Binder design against large ribosomal subunit protein bL21

The target is large ribosomal subunit protein bL21 from an Elusimicrobiota bacterium.

Target sequence: MPKAIISFGSYQYEVSPDGTIDVPRLKHESGEEFDHDKVLWVSVGGDAPAVIGKPYVSGAKVRFRVLEHHRGEKIRVFKKRSKKAWKKTKGFRADLTKLQVQEITAG

Starting minibinder sequence: DMMRVKRLIRRIKELVDEQNEAVKQGDLSRAIALGREIIAIAREVKRILEEMGEYGEDYEYALIMIQHKKNVIRILKEQQ

Predicted starting complex, target first:
């Protein structure tokens, strides 16, 4: 079964086919598909070895479909990445976009 | 200084190549050890840049690599 780890915004996500992730609200419309090429690690399954990027795997991508926009109960992860680029989140419930993995392509 | 930072980042990339070879050969213990070494080097890059007050692309690279290699190590350990 294919799997990948991607960098999306300032977070990293493990994704698999037909799986879903919640990311900070995007401007894409529900039903829209797009490709994401910031793939840090990818495995196509079977006997093929996984490929580890430096940081990204050339040619790898994940195709997402936007399922919905919704409000979460909490921001998905605490942002400790950097205070220098910090945008203060005023509320404690993040606007989120739920994405469904359509396809994982190893490069 | 920035010359040292660039050398350390180049070393990280070399270690990633070695890590991919270890994974191809099924040598998961070596791939895990390489991941730990990469984290240590990336943390050193982060520390140097913080001391210099440099928070640009190299700083972001270090942050990405630290988190990424923790995830890689977790996955490799699950395969053992």
């Amino acid at each position: 079964m294919p799997k990948a780890i991607i960098s999306f915004g300032s977070y990293q996500y493990e994704v698999s086919p037909d799986g879903t992730i919640d990311v900070p609200r995007l401007k894409h419309e529900s039903g829209e598909e797009f490709d994401h090429d910031k793939v840090l690690w990818v495995s196509v399954g079977g006997d093929a070895p996984a490929v580890i990027g430096k940081p990204y795997v050339s040619g790898a991508k994940v195709r997402f479909r936007v399922l919905e926009h919704h409000r979460g109960e909490k921001i998905r992860v605490f942002k400790k990445r950097s205070k220098k680029a910090w945008k203060k989140t005023k509320g404690f419930r993040a606007d989120l976009t739920k994405l469904q993995v359509q396809e994982i392509t190893a490069g | 200084d920035m010359m040292r930072v660039k050398r350390l980042i180049r070393r990280i990339k070399e270690l990633v190549d070695e890590q991919n070879e270890a994974v191809k050969q099924g040598d998961l213990s070596r791939a895990i050890a390489l991941g730990r070494e990469i984290i240590a080097i990336a943390r050193e890059v982060k520390r140097i840049l913080e001391e210099m007050g440099e928070y640009g692309e190299d700083y972001e690279y270090a942050l990405i690599m630290i988190q990424h290699k923790k995830n890689v190590i977790r996955i490799l350990k699950e395969q053992q």

All structures and effects on binding described here come from a prediction model, and none from experiment.

The first design carries H68->L and I75->L, both in binder helix 3. H68 lies against target L40 and hydrogen bonds to its backbone, while I75 rests on target W41. The modelled interface is essentially unchanged, so the starting design remains the running best. Both leucines reach target I5, but the bond to L40 disappears, as does one from binder N71 to target Q12. Added hydrophobic contact may roughly offset the lost polar bonds.

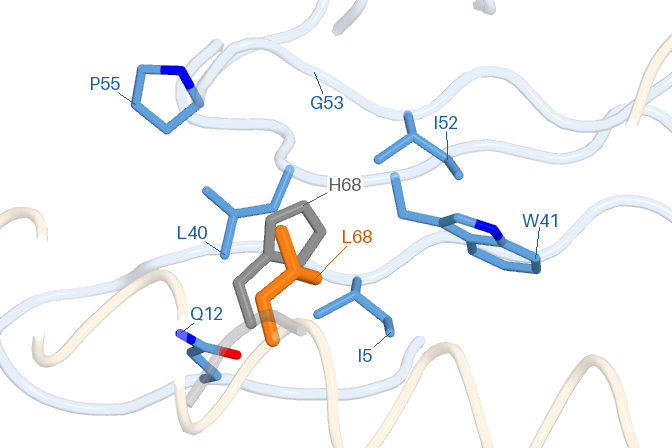
H68->L near target I5, Q12 and L40, with the old side chain in gray, the new one in orange and target residues in blue. In every panel, a dashed line is a polar contact in that particular model; the text follows the consensus of the predictions, so the two can differ.

Next is Y61->I, replacing a helix 3 tyrosine that sits against target P55. The calculation has no real preference, and Y61 stays. Isoleucine only grazes P55, while binder I64 picks up contact with target L40. Aromatic rings pack well on proline, but this one seems dispensable or its loss is compensated.

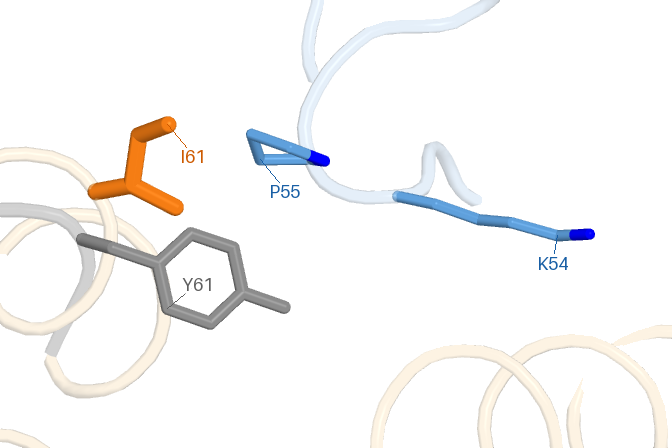
Y61->I beside target K54 and P55.

In binder helix 1, D17->S replaces an aspartate that forms a salt bridge with target K54. The mutation is disfavored by the calculation and is dropped. The model cannot place this binder reliably, so there are no new contacts to read. Serine is short and uncharged, which suggests that the charge pairing helps locate helix 1 on the target loop.

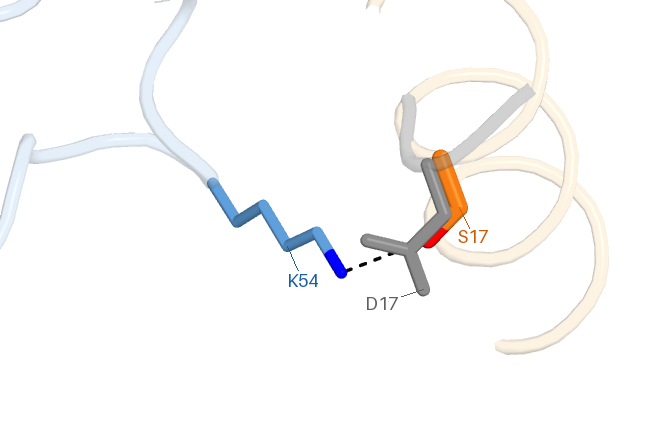
D17->S with target K54.

I64->E and H68->W are tried together. The backbone of binder I64 hydrogen bonds to target Q12, as does that of H68, whose side chain meets L40. The modelled interface deteriorates, and neither mutation is kept. E64 bonds to target S7 and Y56, and W68 spreads over I5, Q12, L40 and W41. However, both backbone bonds to Q12 vanish, and binder R74 and I75 lose their respective partners, target E14 and W41. The new side chains may displace helix 3.

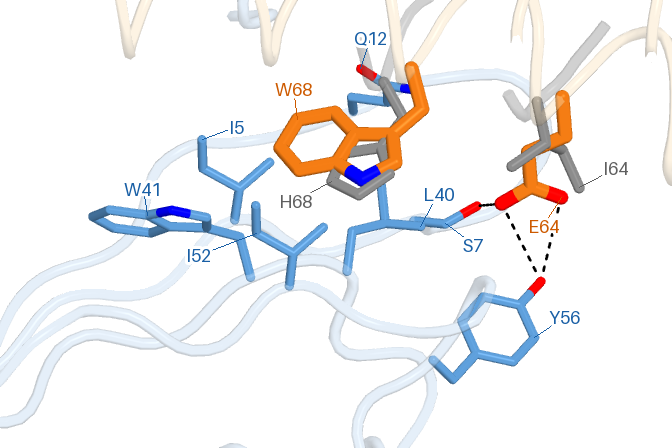
H68->W and I64->E among target I5, S7, Q12, L40, W41 and Y56.

H68->S acts alone on the histidine that contacts target Q12 and L40. The modelled interface improves greatly, and this design becomes the running best. Serine gives up the hydrogen bond to L40 but still touches it and keeps the backbone bond to Q12. Nearby, binder I64 gains target P55, V72 gains W41, and K69 bonds to the backbone of G53. In this sequence, the smaller residue plausibly lets its neighbors settle against the target.

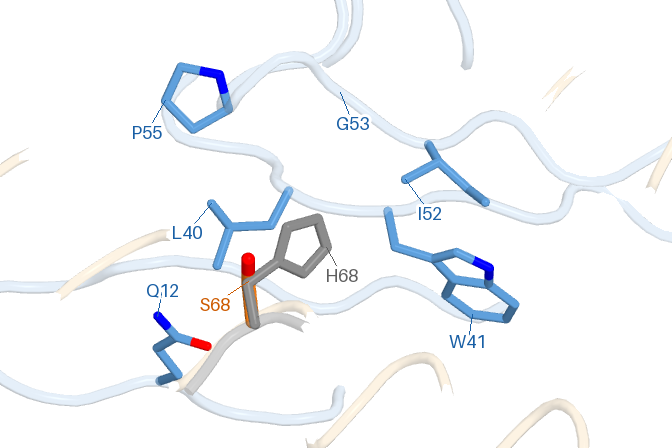
H68->S with target Q12, L40, W41 and G53.

On this background come K24->A and N71->L. Binder K24, in helix 1, leans on target P49, and N71, in helix 3, hydrogen bonds to Q12. The calculation disfavors the pair, so both are discarded. Alanine still reaches P49 and leucine meets target I5, but Q12 loses its bonds to position 71 and to the backbones of binder I64 and S68. Disruption around Q12 is the likelier cause, although the mutations are not separated.

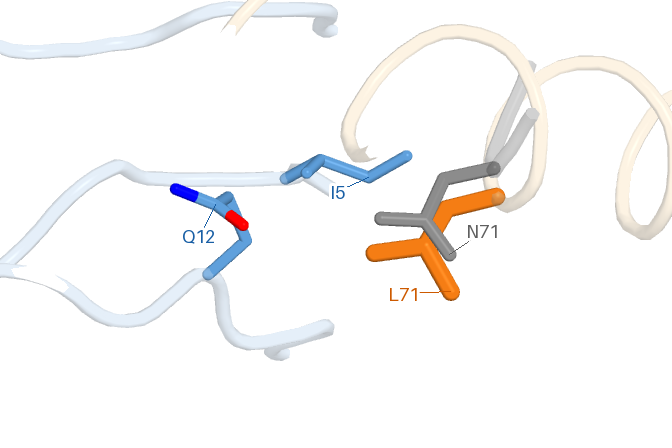
N71->L beside target I5 and Q12.

The following design introduces I64->D and K69->E. Binder I64 touches target P55 and bonds through its backbone to Q12, while K69 bonds to the G53 backbone. The modelled interface deteriorates, leaving the running best in place. D64 keeps the Q12 bond and forms a salt bridge with target K80, but leaves P55. E69 only brushes target I52, and binder I75 loses I5. Acidic groups may be costly beside these nonpolar residues, even with a new charge partner.

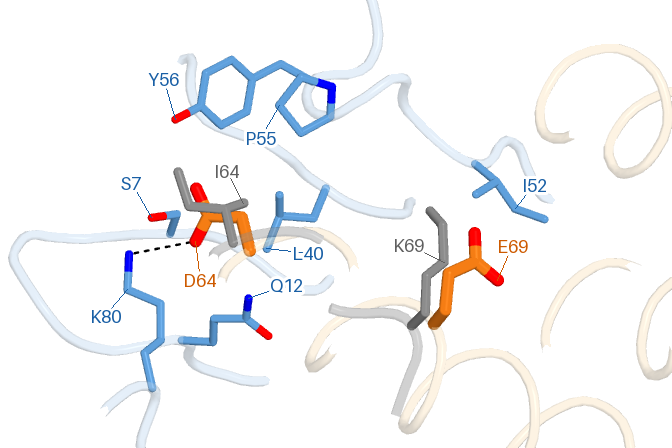
I64->D and K69->E with target Q12, I52, P55 and K80.

N71->I changes only the binder asparagine that hydrogen bonds to target Q12. It is disfavored by the calculation and set aside. Isoleucine contacts target I5 and Q12 but has no side-chain group for hydrogen bonding, and binder I64 and Q67 also lose their hold on Q12. Together with the leucine result, this suggests that the polar amide at 71 helps organize the contacts around that glutamine.

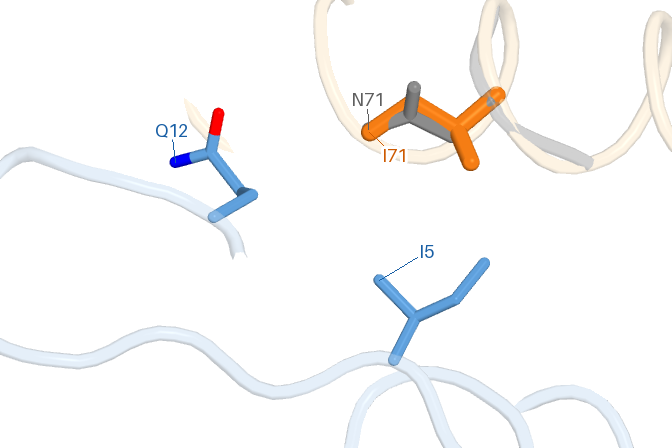
N71->I next to target I5 and Q12.

Q67->N is then combined with I75->L. Binder Q67 lies along target Q12, and I75 covers I5 and W41. With these mutations the modelled interface deteriorates, and they are not carried forward. Leucine preserves both contacts at 75, whereas the shorter asparagine hardly reaches Q12. Lost reach at 67 is a reasonable explanation, though binder K13 also parts from target K54 and neither mutation is isolated.

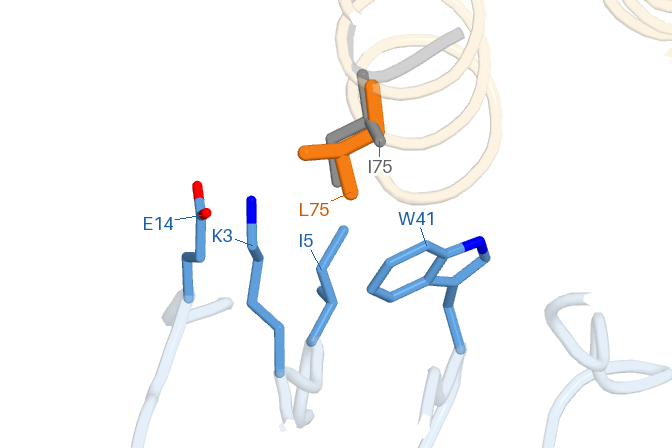
I75->L among target K3, I5, E14 and W41.

Back in helix 1, the mutations are V16->A and N20->Y. Binder V16 nestles against target I52 and K54, while N20 touches I52 and hydrogen bonds to its backbone. The calculation strongly disfavors this design, and the running best stands. No dependable binding arrangement emerges. Alanine offers less packing surface and tyrosine replaces a compact amide with a large ring, so either could spoil the fit to the loop.

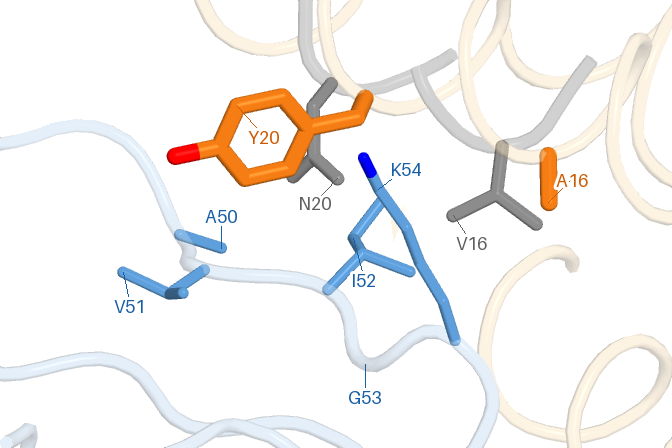
N20->Y and V16->A beside the target loop from A50 to K54.

I64->F and S68->D alter the two binder positions whose backbones bond to target Q12, and which touch P55 and L40 respectively. The modelled interface deteriorates sharply, and both are rejected. The binder's placement is too uncertain to assign contacts. A bulky ring at 64 could crowd the helix, and a carboxylate at 68 could be hard to bury beside L40, but their effects cannot be told apart.

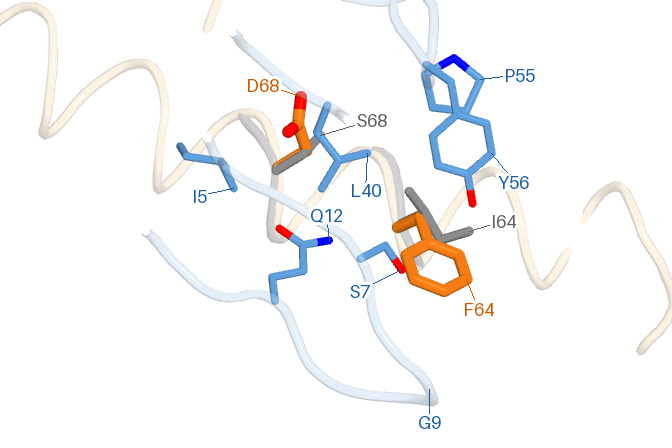
I64->F and S68->D laid onto the earlier design's pose, with target Q12, L40, P55 and Y56.

The next pair is K69->M and L76->S, both in helix 3. Binder K69 hydrogen bonds to the backbone of target G53, and L76 has no consistent contact with the target. This design is strongly favored by the calculation and takes over as the running best. M69 only skims target I52, S76 stays out of contact, and binder V72 now packs against I52. The contacts do little to explain so large a gain. Removing a charge beside I52 may help, or position 76 may act indirectly, and neither mutation can take sole credit.

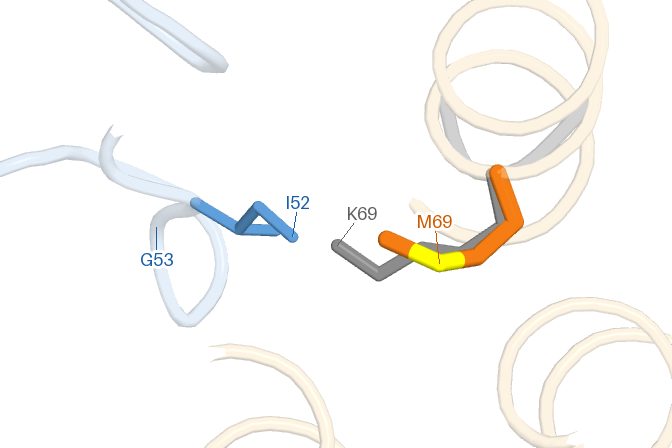
K69->M near target I52 and G53.

With M69 and S76 in place, I75->N replaces the binder isoleucine lying on target I5 and W41. The modelled interface holds about level, so I75 is retained. Asparagine still touches W41 and hydrogen bonds to target K3 and E14, while binder E78 forms a salt bridge with K3. Position 75 seems to lie on a boundary where polar bonds can substitute for some hydrophobic packing.

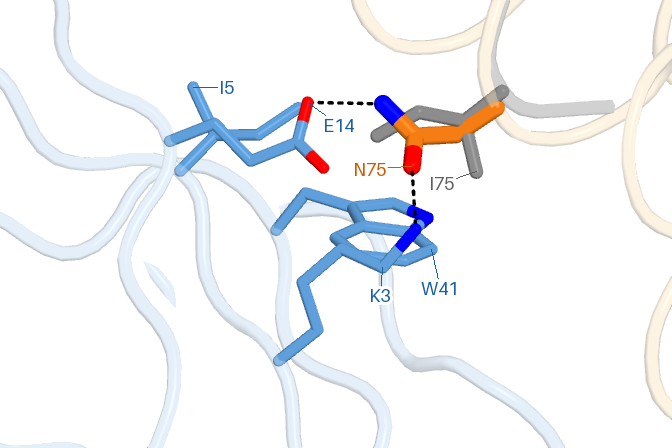
I75->N with target K3, I5, E14 and W41.

Q79->H changes a residue near the binder's C terminus that makes only glancing contact with target W41. The calculation is indifferent, and the mutation is not adopted. Histidine finds no lasting partner, consistent with a position on the fringe of the interface.

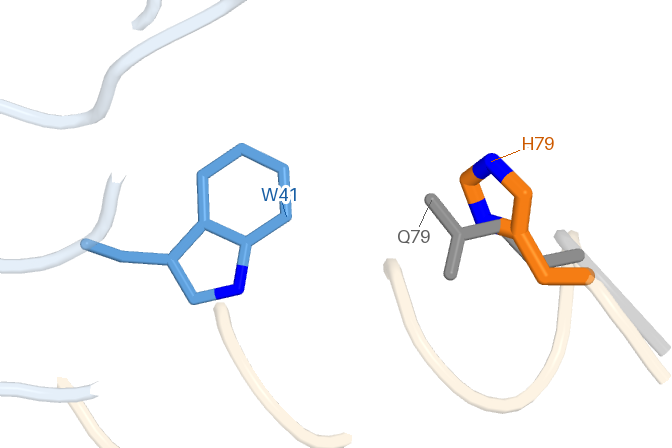
Q79->H near target W41.

S68->H, which restores the starting residue, is paired with I75->V. Binder S68 touches target L40 and bonds through its backbone to Q12, and I75 contacts I5 and W41. The modelled interface improves, making this the running best. H68 keeps those contacts and hydrogen bonds to the backbones of both target L40 and G53. V75 retains only W41, and binder Y61 gains a bond to the K54 backbone. The gain comes despite binder E78 approaching the like-charged target E14. Since serine was preferred earlier, the value of histidine probably depends on the changes at 69, 75 or 76, which may let it bridge the two backbone sites.

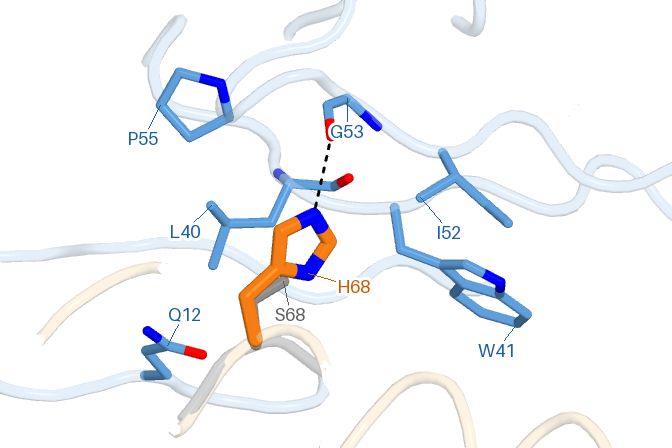
S68->H with target Q12, L40, W41 and G53.

V23->L and Q79->A follow. Binder V23, in helix 1, contacts target P49 and A50, while Q79 lightly brushes W41 and S43. The modelled interface neither improves nor deteriorates appreciably, and the running best is unchanged. Leucine trades P49 for I52, binder K24 also leaves P49, and A79 has no steady partner. E78 moves away from target E14. These look like roughly even exchanges at the edges of the site.

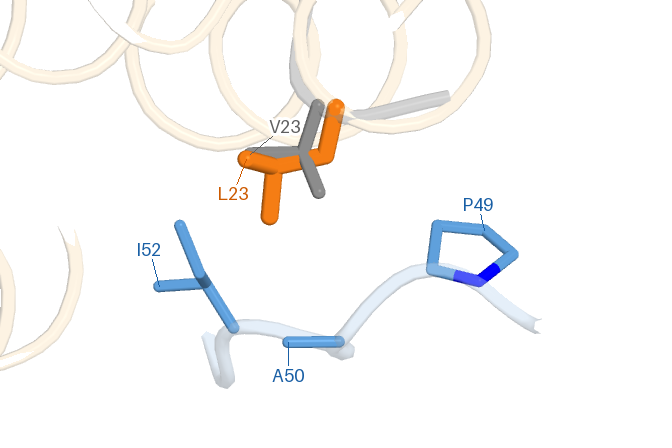
V23->L beside target P49, A50 and I52.

V16->K and N20->Q lengthen two helix 1 residues. Binder V16 packs against target I52 and K54, and N20 contacts I52 and bonds to its backbone. The pair is heavily disfavored by the calculation and is not kept. K16 bonds to the target G53 backbone and Q20 to those of A50 and I52, yet neither packs on I52. Binder V23 and K24 lose P49, and K13 loses K54. The longer side chains may hold the helix away from the loop, with K16 also bringing positive charge near K54.

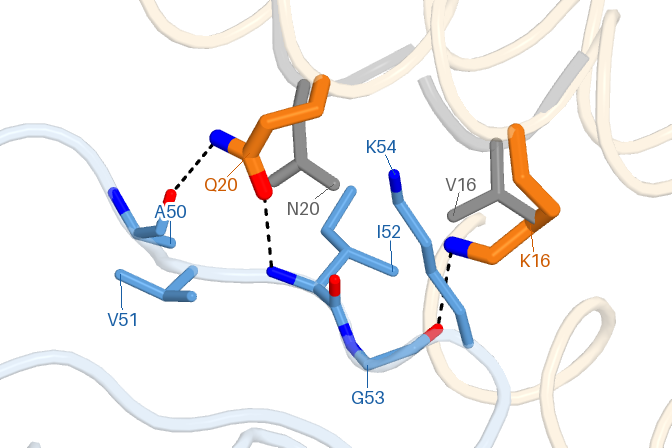
V16->K and N20->Q along the target loop from A50 to K54.

The overall best is the design that received S68->H and I75->V. Because position 68 returns to histidine, it differs from the start only by K69->M, I75->V and L76->S. Its interface is predicted with confidence and is strongly favored over the starting one.

Final minibinder sequence: DMMRVKRLIRRIKELVDEQNEAVKQGDLSRAIALGREIIAIAREVKRILEEMGEYGEDYEYALIMIQHMKNVIRVSKEQQ

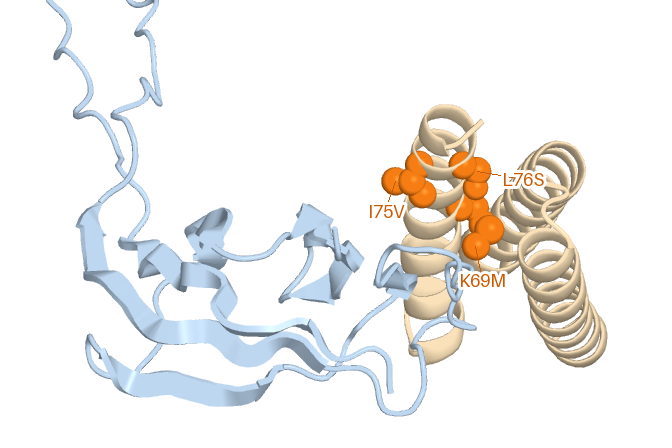
The final complex, with the target in pale blue, the binder in pale orange and side chains that differ from the start as orange spheres.

The predictions favor a binder that holds the target's P49 to P55 loop with helix 1 and the strand residues I5, Q12, E14, L40 and W41 with helix 3. On helix 1, they favor a compact hydrophobe at 16 against target I52, an aspartate at 17 facing K54, and an asparagine at 20 bonding to the I52 backbone. Both paired replacements of 16 and 20 carry a large predicted cost, even when new hydrogen bonds form.

On helix 3, the calculation favors preserving the contacts to target Q12, with isoleucine at 64, glutamine at 67 and a polar amide at 71. Position 68 suits serine or histidine depending on its surroundings, with histidine preferred alongside M69, V75 and S76. Binder V72 supplies hydrophobic contact to target I52 and R74 a positive partner for E14, although neither is varied here. Position 75 keeps contact with W41 using several medium-sized side chains, and 23, 61 and 79 appear tolerant.

The predictions advise against removing the charge at 17 or making 71 hydrophobic. Designs with acidic or large aromatic residues at 64 and 68 are also disfavored, though these are tested only in pairs. Throughout, new contacts tend not to help when they displace the packing on target I52 or the hydrogen bonds to Q12.